Scientist: The target is a DUF86 domain-containing protein: MRVYFLEHIIESIEYIEENIGDATENDFYDDVPMQDAAIRRLQVIGEAVKNLPYEYREQHAEIEWRKASGMRDVIVHEYFTIDLQLVWNVIKNELPRFKNKLEELLRQ

The starting design is an 87-residue minibinder: DDDDDEDEDEDDEDEEEEEEDRVDFLAARFMVKLALTLARYYARRLKKKGGSKQDIIDIKRDIFNFYFGDTDDDDFLLFAEKVQKAA

In silico complex, binder last:
């Protein structure tokens, strides 16, 4: 697994966190430049994450890959939110959790 | 000396982690949420610019295929329905 790949993802998450700073959810809804910057960074992160299963798979069985393709179940059970609420939830709930897991991998 | 049987053997140290904490599940869940978010965002921007209905379908499919591969049309239809609306 390439250390630079994981560090790139973590750095991009931290960039979003800096861009958001102390903003509240309502601040985010009212700040189009902040929204646009976050969306562009989420695209960068998504592109990097798309390749993560392949790097991880070299160390693990293909069975794990099929679990990652549980896309249909996730789509069916996703809560409805406004587009910006979904973006906000990803930034505030999913990115920190994801970053922590990546940091654990770097310590290994 | 039957290492396989008893030695540190099964060694499958218990994975107490919840499924949501495993990297492959976290990555998959993140990719799905991200794809939905991006598809809704870009579809709305394209609609504001006067994009046609076909243009909007095409951008949803491009985003879907980028993250999940050009696979099952039923999965794309489910994705596109979720992108279009939640009431």
């Amino acid at each position: 697994m390439r250390v630079y790949f994981l560090e790139h993802i973590i750095e991009s998450i931290e960039y979003i966190e800096e861009n958001i700073g102390d903003a509240t959810e309502n601040d985010f809804y009212d700040d189009v430049p902040m929204q646009d910057a976050a969306i562009r960074r989420l695209q960068v992160i998504g592109e990097a994450v798309k390749n993560l299963p392949y790097e991880y798979r070299e160390q693990h069985a293909e069975i794990e890959w099929r679990k990652a393709s549980g896309m249909r179940d996730v789509i069916v059970h996703e809560y409805f939110t406004i587009d910006l609420q979904l973006v906000w939830n990803v930034i505030k709930n999913e990115l920190p959790r994801f970053k922590n897991k990546l940091e654990e991998l770097l310590r290994q | 000396d039957d290492d396989d049987d008893e030695d540190e053997d099964e060694d499958d140290e218990d994975e107490e982690e919840e499924e949501e904490d495993r990297v492959d599940f976290l990555a998959a869940r993140f990719m799905v949420k991200l794809a939905l978010t991006l598809a809704r965002y870009y579809a709305r921007r394209l609609k504001k610019k006067g994009g046609s209905k076909q243009d909007i379908i095409d951008i949803k499919r491009d985003i879907f295929n980028f993250y999940f591969g050009d696979t099952d049309d039923d999965d794309f239809l489910l994705f596109a329905e979720k992108v279009q609306k939640a009431a």

How does it sit on the target?

Colleague: It has no reliably predicted placement. Every effect comes from comparing modelled interfaces, so structures and outcomes alike are computed rather than measured. Each step mutates the binder and is judged against the baseline, the best design so far.

Scientist: What does K33Y/L78I do, in helices 1 and 3?

Colleague: Neither original residue has assignable contacts. The pair is predicted to bind worse, and with the placement still uncertain, no structural reason emerges.

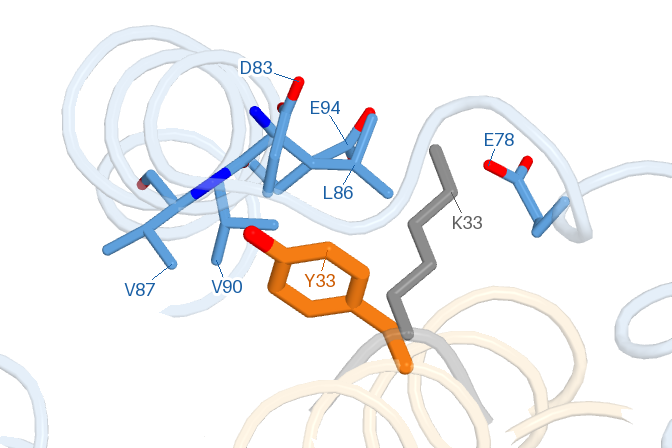
K33Y near target E78, L86 and E94, with the old side chain gray, the new one orange and target residues blue. Here and below, any dashes link polar atoms that lie close in one sampled model; the text goes by what most predictions agree on, which may be fewer bonds.

Scientist: And R29N/Y67K, in helices 1 and 2?

Colleague: Their original partners are also unknown. Predicted affinity decreases, again without a dependable pose to explain it.

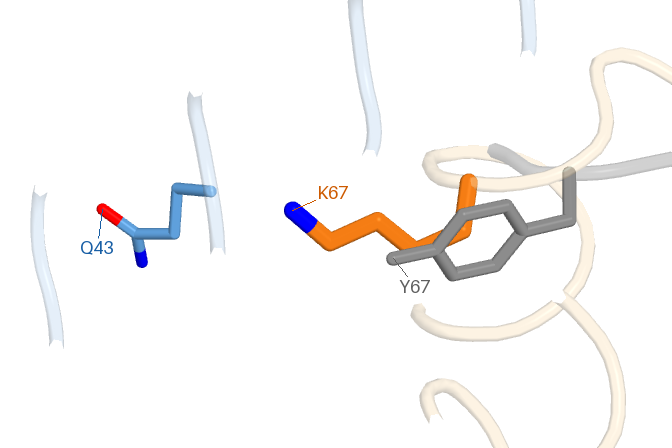
Y67K near target Q43, with the old binder laid onto the new pose.

Scientist: What about Y67V alone?

Colleague: This trades the unplaced aromatic ring for a small branched side chain, and is predicted to weaken binding. The complex stays unresolved, though both substitutions hint that tyrosine is useful here.

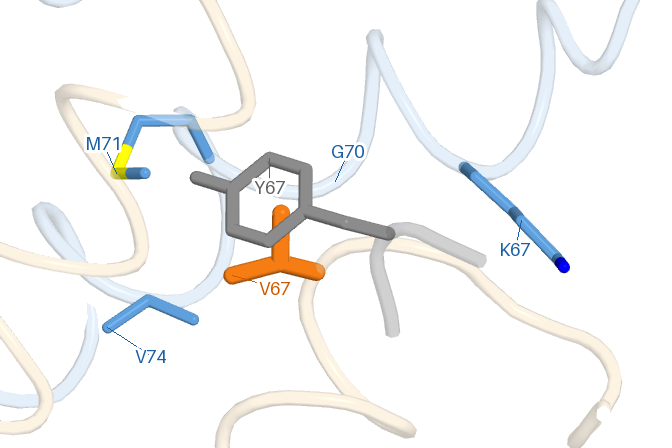
Y67V near target G70, M71 and V74, with the old binder laid onto the new pose.

Scientist: How does Y42Q/F66L fare?

Colleague: It removes rings from helices 1 and 2, neither with known partners, and underperforms in silico. No trustworthy contacts show why.

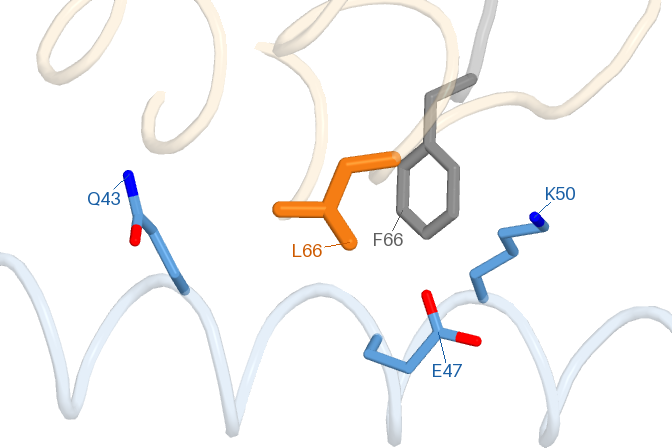
F66L near target Q43, E47 and K50.

Scientist: What happens with M31L/K82A, in helices 1 and 3?

Colleague: Neither residue starts with defined contacts. The pair is predicted to bind better and becomes the baseline. The binder now takes a definite pose, with L31 against target G46 and V49, and A82 against target Y79. Leucine may fit that nonpolar patch, and alanine may leave room for the ring, but their contributions can't be separated.

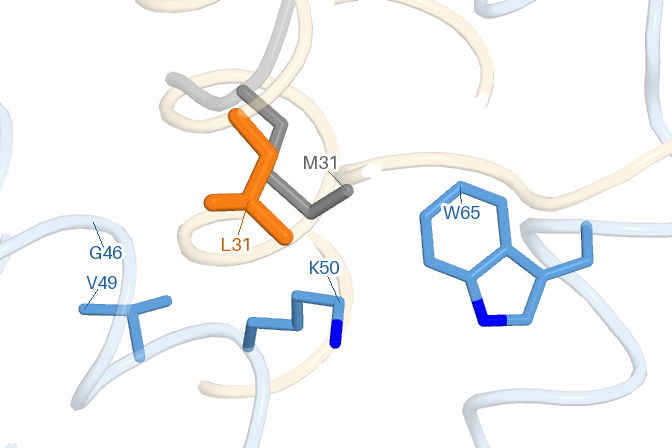
M31L near target G46, V49, K50 and W65.

Scientist: And F25E/K33L, both in helix 1?

Colleague: Binder F25 has no consistent partner, while K33 lies along target V74, L86 and V90 and forms salt bridges with E78 and E94. The mutations are predicted to diminish binding. E25 finds no partner either, and L33 touches target V74, E78 and E94 without pairing charges. The lost salt bridges are a likely cause.

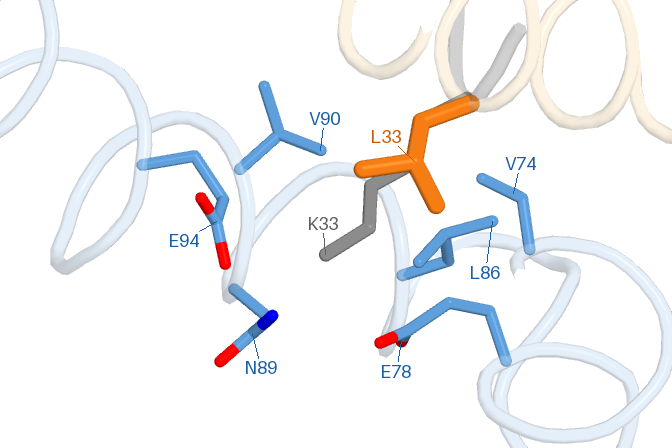
K33L near target V74, E78 and E94.

Scientist: What about L38Y/K85V?

Colleague: L38 in helix 1 rests on target Q43, and K85 in helix 3 on target Y79. Predicted affinity decreases sharply, and the pose becomes unreliable. Tyrosine may be too bulky, or valine too short to reach the target's ring.

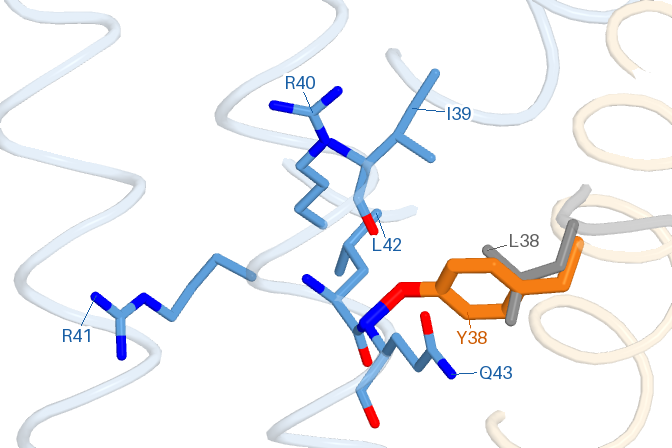
L38Y near target I39, L42 and Q43.

Scientist: What does D24E/L31K do in helix 1?

Colleague: Binder D24 only grazes target Y56 and H60, while L31 covers target G46 and V49. This variant is predicted to bind far worse and has no clear placement. Burying lysine's charge on that nonpolar patch is plausibly costly, although D24E may contribute.

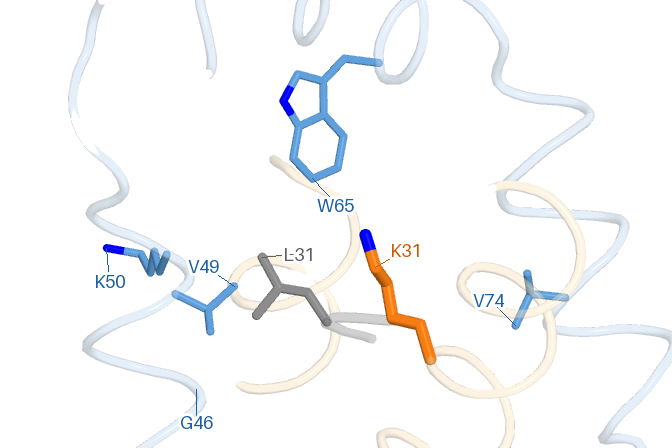
L31K near target G46, V49 and K50, with the variant laid onto the earlier design's pose.

Scientist: And L36G/K85R?

Colleague: L36 in helix 1 touches target I75, and binder K85 meets target Y79. The pair underperforms in silico, leaving the pose uncertain. Glycine removes a packing side chain and tends to loosen helices, which could explain it, but arginine's effect isn't isolated.

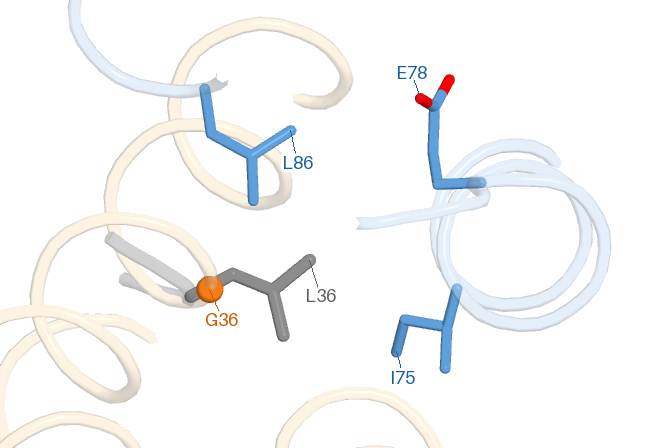
L36G near target I75, E78 and L86.

Scientist: How does T37I fare?

Colleague: T37 in helix 1 contacts target V87. The mutation is predicted to strengthen binding greatly and is carried forward. I37 reaches both target L86 and V87, and binder V23, F30 and L34 gain contacts with target Y56, L42 and Q43, respectively, while binder R29 leaves target V74. Replacing a hydroxyl with hydrocarbon probably suits this greasy surface.

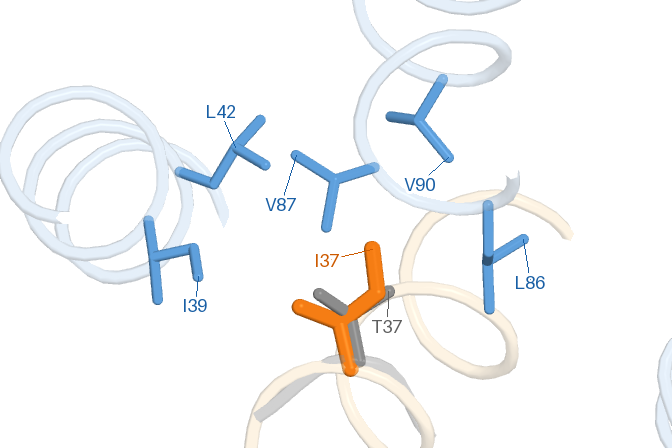
T37I near target I39, L86, V87 and V90.

Scientist: What about F25S/L38M?

Colleague: In this baseline, binder F25 leans on target I63, and L38 on target Q43. The pair is predicted to bind worse. M38 spreads across target I39, L42 and Q43, but S25 has no lasting contact, and binder K33 loses its bridge to target E78. Methionine's extra reach apparently doesn't offset the losses.

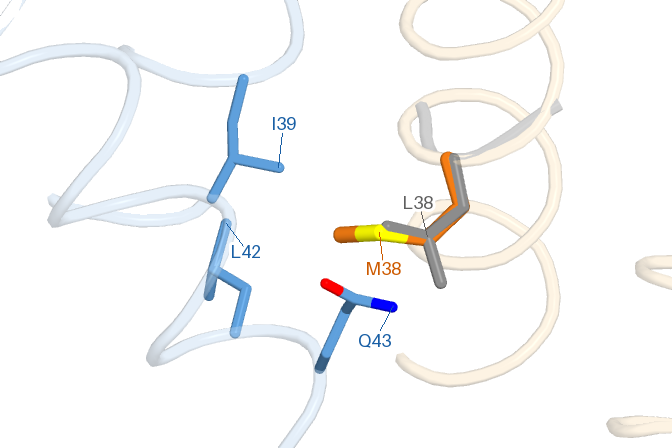
L38M near target I39, L42 and Q43.

Scientist: And L38Q alone?

Colleague: Replacing the leucine beside target Q43 is predicted to diminish binding. Q38 still touches that residue, though binder L34 no longer does. Glutamine may pay for partly burying its polar amide, and no variant tried here improves on leucine.

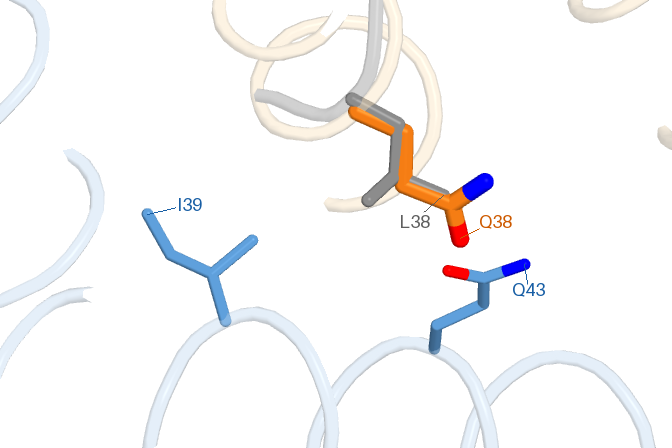
L38Q near target I39 and Q43.

Scientist: What happens with E19L/L34I, in helix 1?

Colleague: Binder E19 has no regular partner, and L34 contacts target L42 and Q43. Predicted affinity increases, so both mutations join the baseline. L19 lies against target E104, L105 and Q108, while I34 keeps only target L42. Binder D24 gains a salt bridge to target R57, though K33 loses its bridge to target E78. The gain may come from leucine extending the interface where glutamate would face another acid, but neither mutation is tested alone.

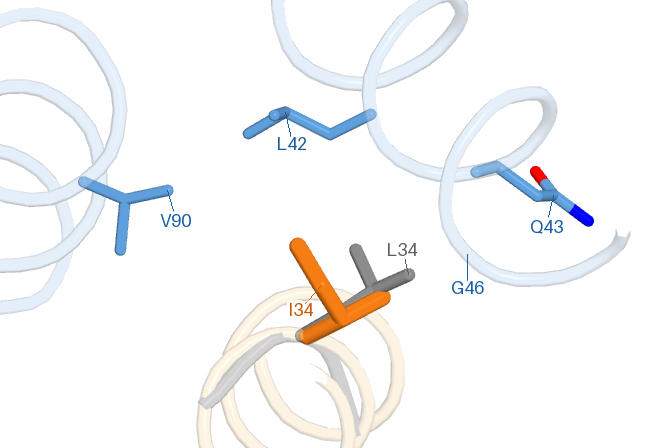
L34I near target L42, Q43 and G46.

Scientist: What does L31V/I37L do?

Colleague: Binder L31 touches target G46, V49 and K50, and I37 sits among target I39, L86, V87 and V90. The pair is predicted to weaken binding. V31 loses target G46, while L37 trades target I39 and V90 for L42. Both remain hydrophobic, suggesting that length and branching matter too.

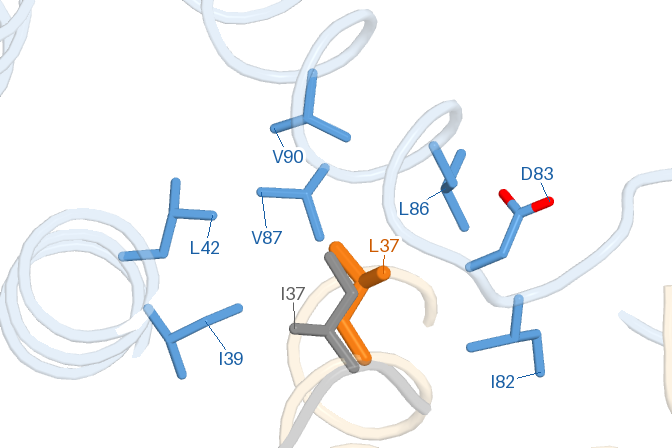
I37L near target I39, L42, L86, V87 and V90.

Scientist: And L36H/A86T?

Colleague: Binder L36 now rests against target E78, while A86 in helix 3 skims target Y79, T81 and D83. The variant underperforms by a wide margin in silico. H36 only brushes target I75 and L86, T86 holds no contact, and the distant binder L19 loses target L105 and Q108. Poorer packing by the more polar histidine may shift the helix, though threonine could share responsibility.

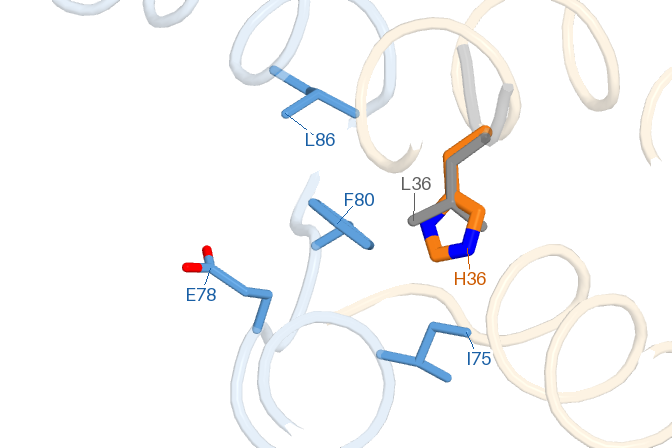
L36H near target I75, E78 and L86.

Scientist: How does R40T/D75N fare?

Colleague: R40 in helix 1 forms a salt bridge with target D83 and hydrogen bonds to the target backbone at E78 and T81. D75 in helix 3 touches target M71 and pairs with target R72. Predicted affinity is about the same, and the baseline stays. T40 still touches target D83, and N75 keeps target M71 while hydrogen bonding to R72. Those salt bridges may add little, perhaps because water competes for them.

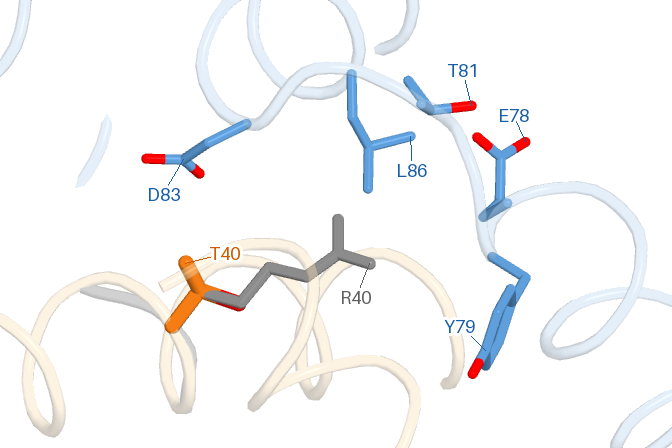
R40T near target E78, T81 and D83.

Scientist: What about D74E, in helix 3?

Colleague: Binder D74 scarcely reaches target R72. Predicted binding is essentially unchanged, and the mutation isn't kept. E74 has no persistent contact, so this position seems peripheral.

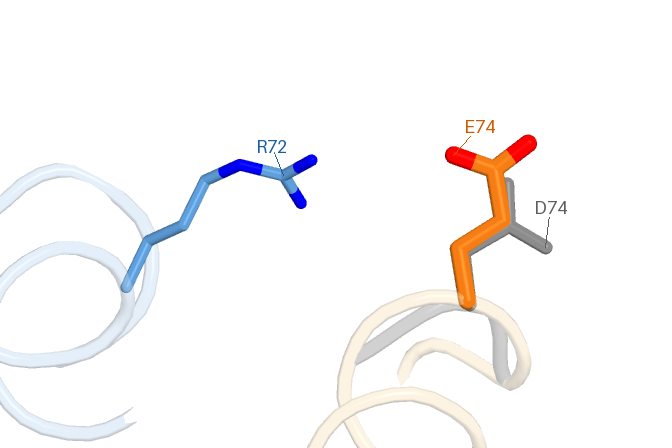
D74E near target R72.

Scientist: Which design is best overall?

Colleague: The one carrying E19L/M31L/L34I/T37I/K82A, which has a confidently modelled interface and is predicted to bind far better than the start: DDDDDEDEDEDDEDEEEELEDRVDFLAARFLVKIALILARYYARRLKKKGGSKQDIIDIKRDIFNFYFGDTDDDDFLLFAEAVQKAA

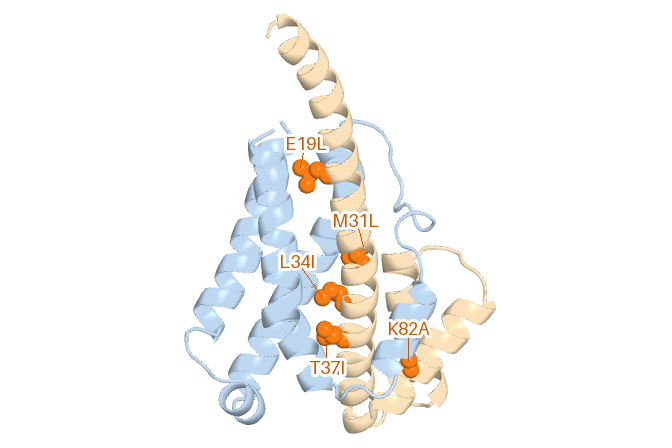
The final complex, with the target pale blue, the binder pale orange and side chains that differ from the start as orange spheres.

Scientist: So what does this target want from a binder?

Colleague: The predictions favor a long helix with closely fitted hydrophobic side chains. The clearest case is isoleucine at binder position 37, against target I39, L86, V87 and V90. Leucine is favored at 38, beside target Q43. Paired mutations also support leucine at 31, over target G46 and V49, at 36, beside target E78, and at 19, near target L105.

Around these, binder F30 sits against target I45, V49 and L95, I34 meets target L42, and K33 supplies a positive charge for target E94. In helix 2, aromatic F66 and Y67 touch target K50, and in helix 3, small A82 and long K85 meet target Y79. The charges at binder positions 40 and 75 look replaceable.

The predictions argue against charge or a shorter side chain at 31, glycine or histidine at 36, polar or bulky residues at 38, and losing the lysine at 33, though most of those warnings rest on paired mutations.